The target is a DUF2634 domain-containing protein from Harryflintia acetispora.

Target sequence: MDSKLKNGDHARDARGLSIPLDADGLLIQNAMIRLMVKKGSFPLNRELGSLLWRLPRDTAGANALVSGYVQEALGPLRGVQVDGASCAYAGDRLTVHVSLTLRESKKTVELGVAL

Starting nanobody, numbered sequentially along the chain, as the target is: EVQLQASGGGLVQAGGSLRLSCAASGRTGGLATRAWFRQAPGKEREFVTAISLNMVIKSYTDSVKGRFTISRDNAKNTVYLEMNSLKPEDTAVYYCATSGNYLYPTPSGEEDYAYWGQGTQVTVSS

Predicted structure:
């Protein structure tokens, strides 16, 4: 499911077309998929995804690599600008923090991916 | 059957800070996003910021970037808005809203939010 009905309760037309309701939401969803999917694991698009799962688990090593991996993963996504990335532990999980700007709306988005 | 209580507004000098709170009560299971909107006199209500309740995702409108921080305390069903470096143009009634829509994290449109608080006035003097 990659869309929802604007205004909620109208029937779909006879052709079954869906109408996207939130362009920013779609960009955020796409960015999360590109960060969370293991690069090379999707057969129809082997460039989709990230190398984040290969980050070393020490904080210094992870921080040395994370920006490059994030920029590689999100570079093909034309609607976002990567403002920065860093790693820190949240409990036992190394967490990647990514800051984005959505180009059309100018919204700033902060994402976290726990590894 | 979800009720939202926004609080923490007030009068502050330009450059000052305020912390708003939004406590949720009732049937809070299934909620996915908490957001702040604001409405200045004579203007349409606008999106300010939102936080996912289930994922690590926060969104901010451009005009508040770097000055406002949204955070959550799920144990208290409460979301906070720390507002720093306040400007007279931040003067508005601030509304808390919540959504159960898991498809689009942190949506910006008012139509995605089913439950709304009464609002809290923030006034920033020059």
């Amino acid at each position: 499911m990659d869309s929802k009905l604007k205004n909620g309760d109208h029937a779909r037309d006879a052709r079954g077309l869906s109408i996207p309701l939130d362009a920013d939401g779609l960009l955020i969803q796409n960015a999360m998929i590109r960060l969370m999917v293991k690069k090379g694991s999707f057969p129809l698009n082997r460039e989709l995804g990230s190398l984040l799962w290969r980050l070393p688990r020490d904080t210094a090593g992870a921080n040395a690599l994370v920006s490059g991996y994030v920029q590689e993963a999100l570079g093909p996504l034309r609607g976002v600008q990567v403002d920065g990335a860093s790693c820190a532990y949240a409990g036992d999980r190394l967490t990647v923090h990514v800051s984005l700007t959505l180009r059309e709306s100018k919204k700033t988005v902060e994402l976290g991916v726990a590894l | 059957e979800v009720q939202l209580q926004a609080s923490g507004g007030g009068l502050v000098q330009a450059g000052g800070s305020l912390r708003l709170s939004c406590a949720a009560s009732g049937r809070t299971g299934g909620l996915a996003t908490r957001a702040w909107f604001r409405q200045a006199p004579g203007k349409e209500r606008e999106f300010v910021t939102a936080i996912s309740l289930n994922m690590v995702i926060k969104s901010y409108t451009d005009s508040v970037k770097g000055r406002f921080t949204i955070s959550r305390d799920n144990a208290k069903n409460t979301v906070y808005l720390e507002m720093n470096s306040l400007k007279p143009e931040d003067t508005a009634v601030y509304y808390c809203a919540t959504s159960g829509n898991y498809l689009y994290p942190t949506p910006s449109g008012e139509e995605d939010y089913a439950y709304w608080g009464q609002g809290t006035q923030v006034t920033v003097s020059s």

Every structure here is computed, and every change in binding is a structure prediction model's judgement of that variant's interface; nothing is measured.

Take Leu103 and Ser108, both in CDR3. What happens when the first candidate carries p.Leu103Tyr and p.Ser108Trp?

Prediction: affinity decreases sharply, and the starting design remains the incumbent. Before the change, binder Leu103 makes a backbone hydrogen bond to target Gln29, and binder Ser108 hydrogen-bonds target Lys107. Afterward the model finds no placement it trusts. Both newcomers are much larger, so crowding is a possible reason.

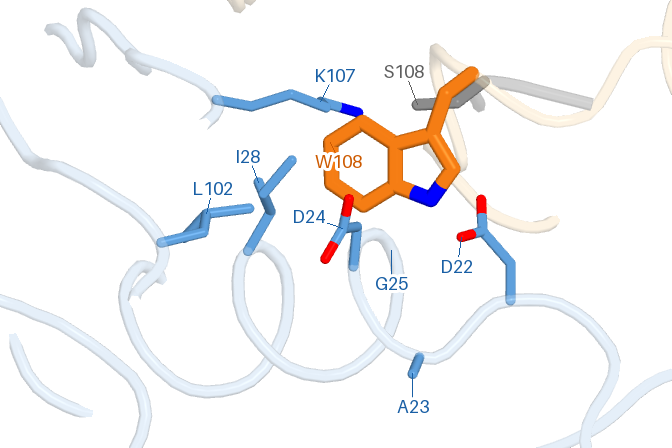
p.Ser108Trp laid onto the earlier design's pose, with the old side chain gray, the new one orange and target residues, including Asp24, Ile28 and Lys107, blue. Only one of the repeated predictions is pictured each time, with dashes for its possible hydrogen bonds; a bond that most other predictions lack is treated as absent in the text.

Now CDR2. What do p.Val56Ala and p.Ser59Arg do together?

Prediction: the pair is strongly disfavored by the calculation, and the incumbent stays. Binder Val56 pairs backbone to backbone with target Gly112 and rests against it; binder Ser59 only grazes target Ile28, Thr108 and Val109. The variant's pose is too uncertain to read. Arginine's bulk and charge may be awkward where a small serine sat, but the two replacements can't be separated.

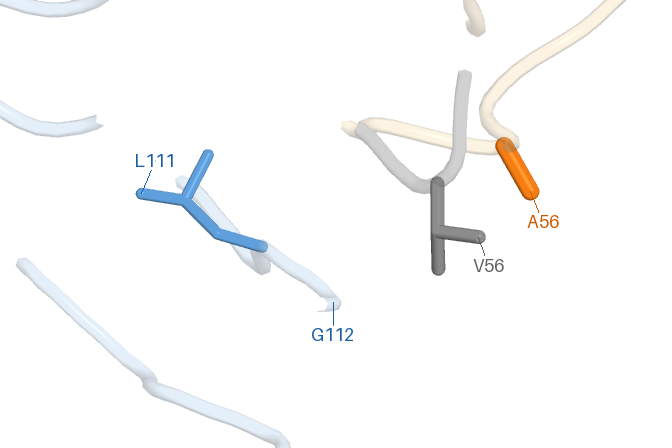
p.Val56Ala laid onto the earlier design's pose, near target Leu111 and Gly112.

Suppose a greasy residue is exchanged for another of the same size: p.Ile57Leu in CDR2, alongside p.Asp112Pro in CDR3. Does the complex notice?

Prediction: it does, with a large loss of expected affinity, so the incumbent holds. Binder Ile57 nestles among target Ile28, Met32 and Leu111, while binder Asp112 lies near target Asp22, a charge of the same sign. Removing that charge brings no visible reward. The model offers no reliable pose, and the earlier contacts don't explain the size of the drop.

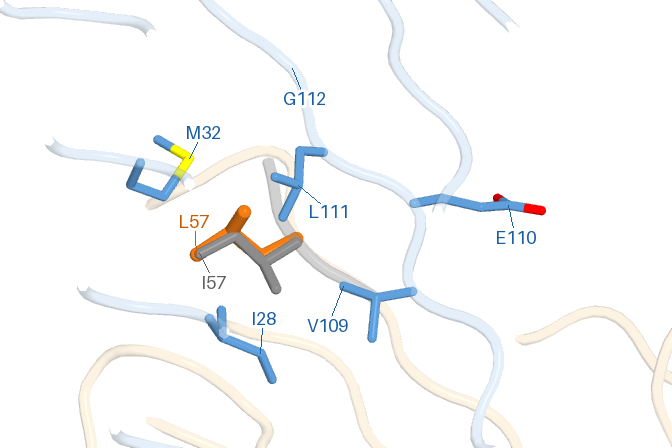
p.Ile57Leu laid onto the earlier design's pose, with target Ile28, Met32 and Leu111 among the residues drawn.

What of two modest replacements, p.Ser59Gly in CDR2 and p.Asn101Ser in CDR3?

Prediction: the combined effect is strongly negative, and the incumbent is unchanged. Binder Ser59 touches the target only lightly, and binder Asn101 has no lasting contact with it. No dependable arrangement emerges for the variant. With so little contact to lose, the interface itself gives no clear reason.

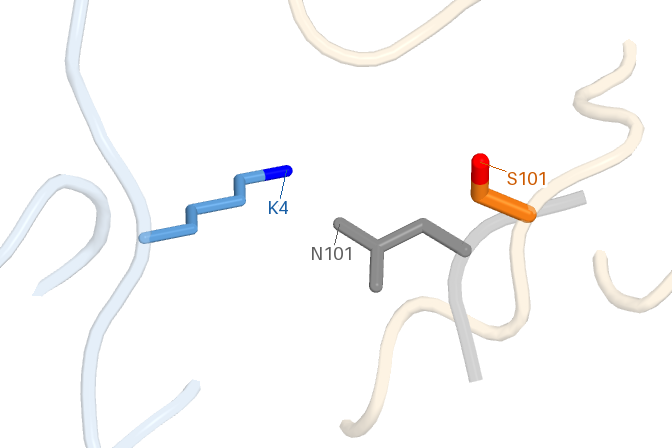
p.Asn101Ser laid onto the earlier design's pose, with target Lys4 drawn.

Next, three at once: p.Ser59Pro in CDR2, with p.Tyr104Trp and p.Pro107Leu in CDR3. Where does this candidate land?

Prediction: the trio is expected to reduce affinity greatly, and the incumbent survives. Binder Tyr104 lies against target Asp22, Gly25 and Leu26, and binder Pro107 brushes Asp22. Tryptophan keeps the aromatic character but adds size, which may not fit; the proline and leucine could matter as much. The model can't place the result with confidence.

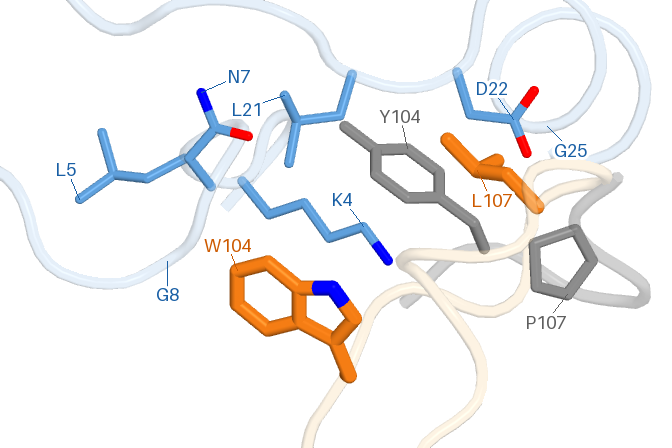
p.Tyr104Trp and p.Pro107Leu laid onto the earlier design's pose, near target Asp22 and Gly25.

Can CDR2 accept p.Ile57Lys together with p.Lys58Asn?

Prediction: the calculation says the complex is strongly destabilized, and the incumbent stays in place. Binder Ile57 sits against target Ile28, Met32 and Leu111, and binder Lys58 pairs through its backbone with target Glu110. No trustworthy pose follows. A likely contributor is the charge that lysine brings to a hydrophobic patch, though the change at 58 is not isolated.

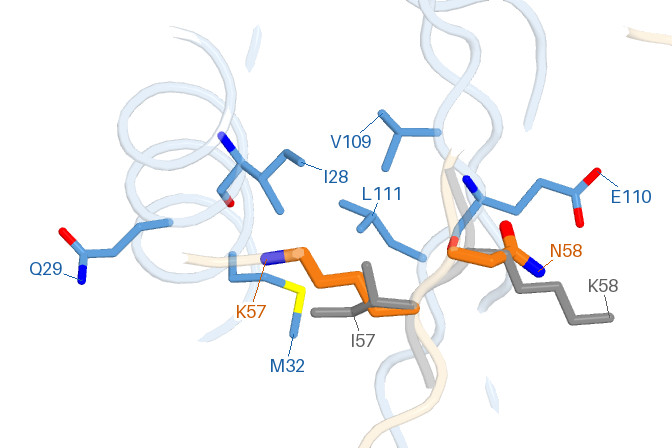
p.Ile57Lys and p.Lys58Asn laid onto the earlier design's pose, with target Ile28, Met32, Glu110 and Leu111 among the residues drawn.

If polarity is kept but length is added, as in p.Asn101Gln and p.Ser108Gln, both in CDR3, what follows?

Prediction: a large fall in affinity, leaving the incumbent as it was. Binder Asn101 makes no steady contact, whereas binder Ser108 hydrogen-bonds target Lys107. Glutamine could in principle hydrogen-bond too, yet the model reaches no firm pose. Its extra length at 108 may be a problem.

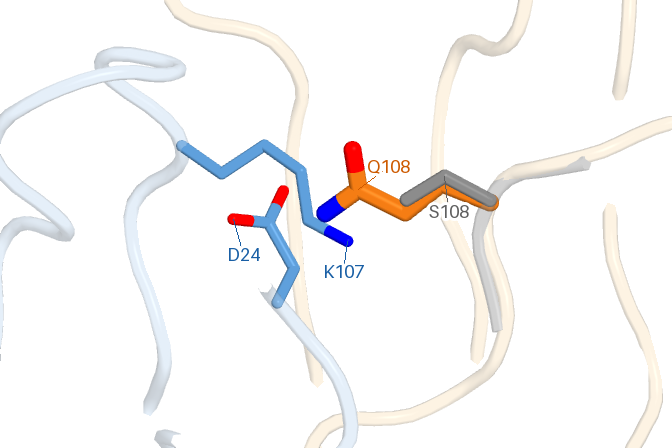
p.Ser108Gln laid onto the earlier design's pose, near target Asp24 and Lys107.

Consider p.Ser59Arg in CDR2 with p.Tyr104Ser and p.Pro107Asn in CDR3. How does this three-part candidate fare?

Prediction: affinity decreases plainly, and the incumbent is retained. Here the pose can be read, and it shifts. Binder Arg59 now rests on target Lys107 and Val109, while Ser104 keeps only light contact with Gly25 and Ile28, and Asn107 still just brushes Asp22. Binder Phe47, Tyr60 and Asp62 lose their contacts with target Lys107, Thr108 and Lys106. Setting arginine beside a lysine of like charge is a plausible cost.

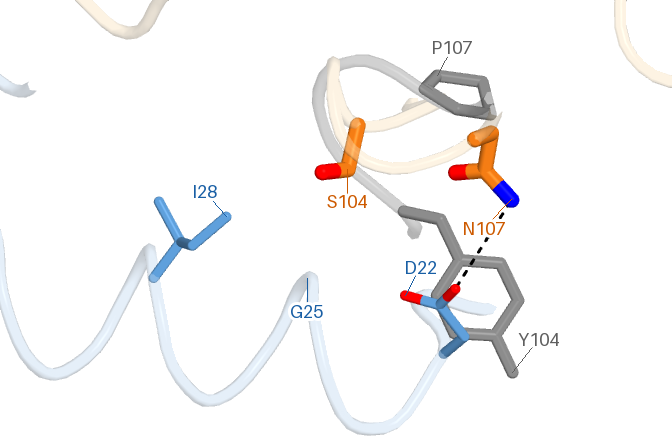
p.Tyr104Ser and p.Pro107Asn, with the old binder laid onto the new pose, near target Asp22, Gly25 and Ile28.

What if CDR3 receives p.Tyr102Gln, p.Tyr104Ala and p.Ala114Asp?

Prediction: affinity increases clearly, and this candidate becomes the incumbent. Binder positions 102 and 114 have no steady target contact before or after. At 104, the tyrosine's packing on target Asp22, Gly25 and Leu26 shrinks to a light touch on Asp22. Contact is lost, then, while the prediction improves; the interface doesn't explain why, and the gain belongs to the three replacements jointly.

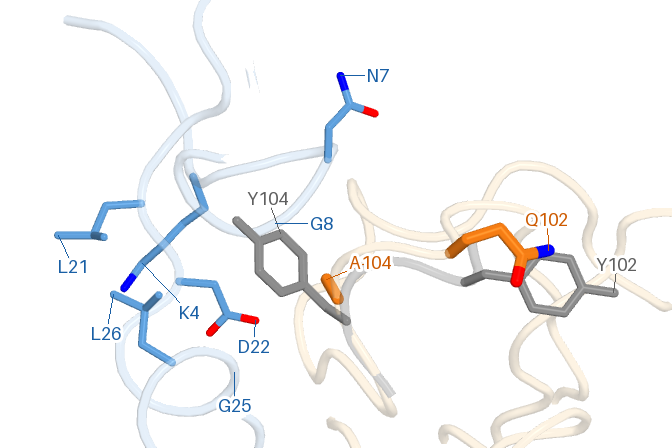
p.Tyr102Gln and p.Tyr104Ala, with target Asp22, Gly25 and Leu26 among the residues drawn.

Against this new incumbent, what do p.Ile57His in CDR2 and p.Leu103Tyr in CDR3 bring?

Prediction: a strongly negative effect, so the incumbent remains. Binder Ile57 still sits on target Ile28, Met32 and Leu111; binder Leu103 now only skims Asn7 and Gln29. The variant has no pose worth interpreting. Histidine is more polar than isoleucine, which may suit this greasy patch poorly.

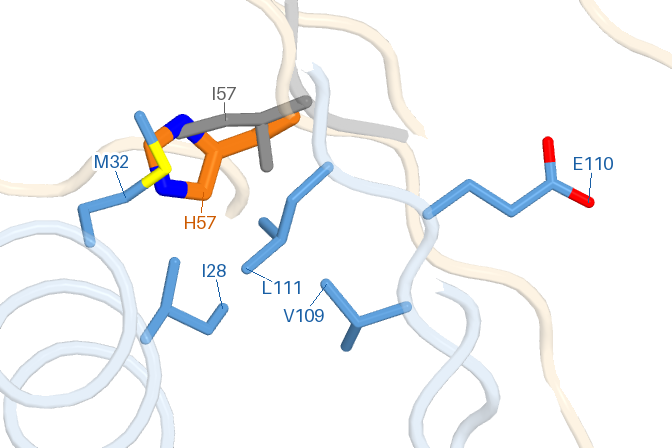
p.Ile57His laid onto the earlier design's pose, with target Ile28, Met32 and Leu111 among the residues drawn.

Does CDR3 tolerate p.Thr106Tyr with p.Glu111Asp?

Prediction: it is heavily disfavored by the calculation, and the incumbent keeps its place. Binder Thr106 lightly touches target Ile28, and binder Glu111 makes no steady contact. The replacement at 111 preserves the negative charge, so tyrosine's added bulk at 106 is the likelier burden, though this is not isolated. The predicted placement is unreliable.

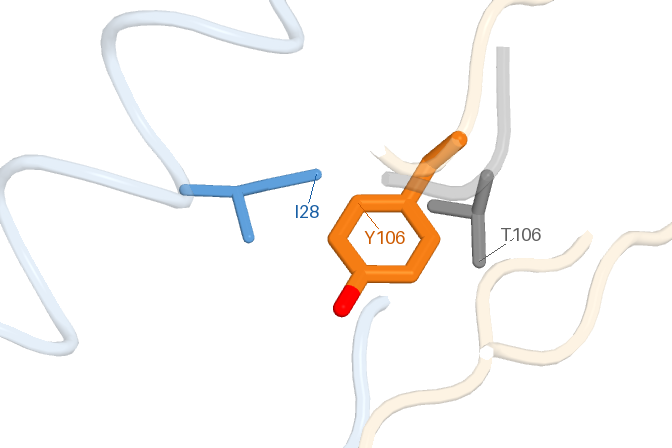
p.Thr106Tyr near target Ile28.

Three more: p.Ile57Asn and p.Ser59Tyr in CDR2, p.Asn101Thr in CDR3. What is the verdict?

Prediction: affinity is expected to drop steeply, and the incumbent stands. Binder Ile57 gives up a hydrophobic side chain facing target Ile28, Met32 and Leu111 for a polar one, a plausible source of trouble. Ser59 touches the target lightly and Asn101 not steadily, so their shares are unknown. No confident model of the complex results.

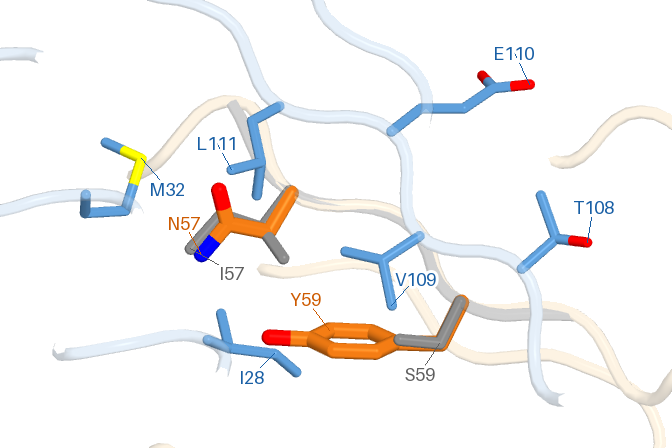
p.Ile57Asn and p.Ser59Tyr laid onto the earlier design's pose, with target Ile28, Met32, Thr108 and Leu111 among the residues drawn.

Now pair p.Val56Asn in CDR2 with p.Ala104Asp in CDR3. What changes?

Prediction: the complex is clearly stabilized, and this candidate is the new incumbent. Binder Asn56 keeps the backbone pairing and packing with target Gly112. Binder Asp104 gains a salt bridge with target Lys107 and packs on Asp24 and Gly25, despite the like charge of Asp24. The pose shifts: Leu103 now packs on Gly25 and Leu26, Ser59 on Lys107, while Ser108 loses its hydrogen bond to Lys107. The salt bridge probably helps, but the two replacements arrive together.

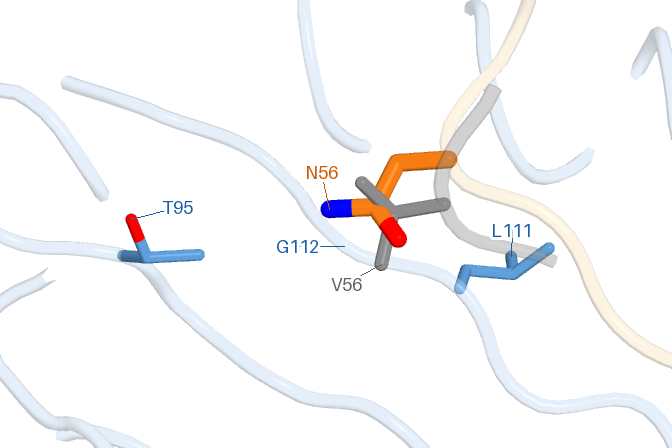
p.Val56Asn near target Thr95, Leu111 and Gly112.

With Leu103 now well buried, what do p.Leu103Gln and p.Thr106Trp do in CDR3?

Prediction: affinity falls a long way, and the incumbent is kept. Binder Leu103 had packed on target Asp22, Gly25, Leu26 and Gln29 and made a backbone hydrogen bond to Gln29; Gln103 merely grazes Ile19 and Leu21. Trp106 gains packing on Gly25 and Ile28, but Thr106's backbone bond to Lys107 is gone. Replacing a greasy side chain with a polar one probably weakens the hold at 103.

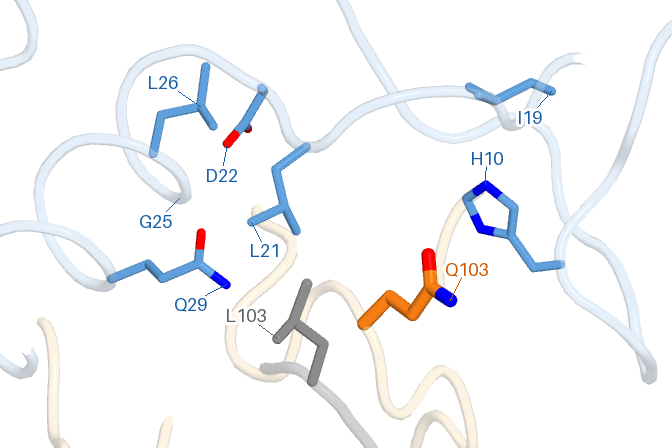
p.Leu103Gln, with target Ile19, Leu21, Gly25, Leu26 and Gln29 among the residues drawn.

How much rides on the acid at 104? Try p.Asp104Thr with p.Ser108Ala and p.Glu111Asn, all in CDR3.

Prediction: the effect is strongly negative, and the incumbent is untouched. Binder Thr104 packs on target Gly25 and Ile28 but can't replace the salt bridge to Lys107, a likely part of the loss. Leu103 also loses its packing on Gly25 and Leu26. Position 108 touches Lys107 lightly either way, and 111 makes no steady contact.

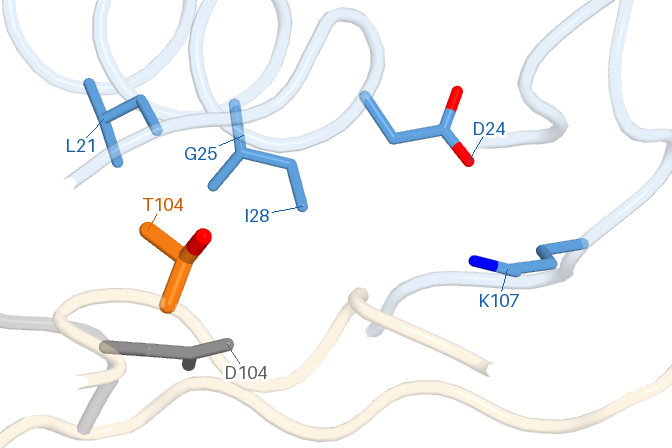
p.Asp104Thr, with target Asp24, Gly25, Ile28 and Lys107 among the residues drawn.

If one acid can pair with Lys107, would another nearby help? Consider p.Thr106Asp with p.Ser108Tyr in CDR3.

Prediction: no; the pair is expected to reduce affinity greatly, and the incumbent persists. Binder Thr106 makes a backbone hydrogen bond to target Lys107, and Ser108 touches that lysine lightly. No credible pose remains to show what fails, though tyrosine's bulk at 108 may contribute.

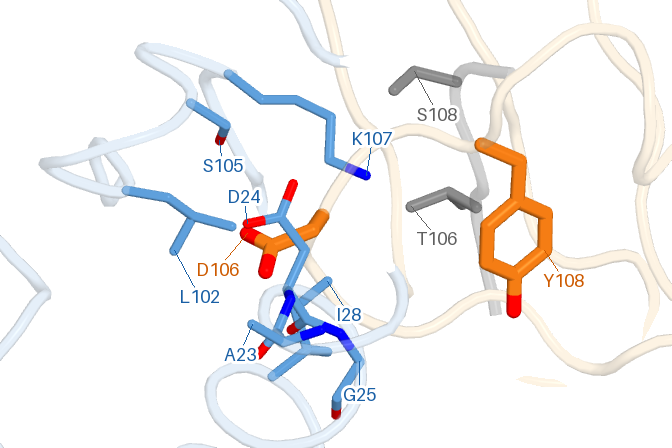
p.Thr106Asp and p.Ser108Tyr laid onto the earlier design's pose, with target Asp24, Ile28 and Lys107 among the residues drawn.

Finally for CDR3, what comes of p.Gly100Arg, p.Leu103Asn and p.Glu111Ser?

Prediction: a plain decrease in affinity, and the incumbent is not displaced. Binder Asn103 keeps the backbone hydrogen bond to target Gln29 but loses leucine's packing on Asp22, Gly25 and Leu26, which probably matters. Positions 100 and 111 have no steady contact before or after, although the pose shifts.

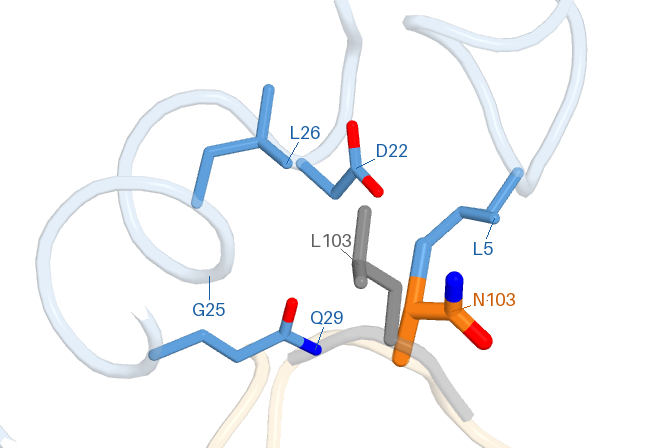
p.Leu103Asn, with target Asp22, Gly25, Leu26 and Gln29 among the residues drawn.

The overall best is therefore the incumbent carrying p.Val56Asn, p.Tyr102Gln, p.Tyr104Asp and p.Ala114Asp relative to the start. Its predicted affinity is far better than the starting design's, and its modelled interface is moderately confident.

Final design: EVQLQASGGGLVQAGGSLRLSCAASGRTGGLATRAWFRQAPGKEREFVTAISLNMNIKSYTDSVKGRFTISRDNAKNTVYLEMNSLKPEDTAVYYCATSGNQLDPTPSGEEDYDYWGQGTQVTVSS

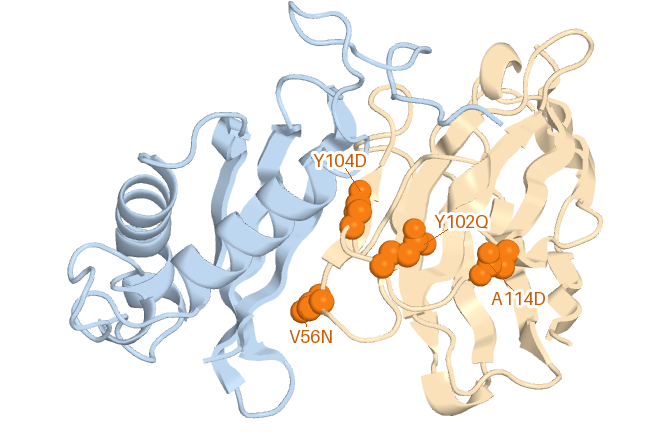
The whole final complex, target pale blue and binder pale orange, with side chains that differ from the start as orange spheres.

So what does this target want from a binder? The predictions favor a CDR2 strand whose backbone, at binder 56, 58 and 60, pairs with target Gly112, Glu110 and Thr108. Between them, binder position 57 calls for isoleucine against target Ile28, Met32 and Leu111: leucine, lysine, histidine and asparagine all appear only in losing candidates, always with partners. In CDR3, position 103 favors leucine, since tyrosine, glutamine and asparagine all accompany losses. Position 104 favors an acid that can reach target Lys107; alanine also accompanies a gain, but tryptophan, serine and threonine do not.

The calculations advise against bulk or an extra acid at 106, where threonine serves best so far, and against changing Ser59 or Ser108, where every replacement tried sits in a losing combination. Residues without steady contact are not free to vary either: candidates altering 101 or 111 all lose, though never through those changes alone. Contact counting is not enough, because one gain comes with less packing. Each lesson drawn from combined replacements remains a hypothesis until they are tested singly.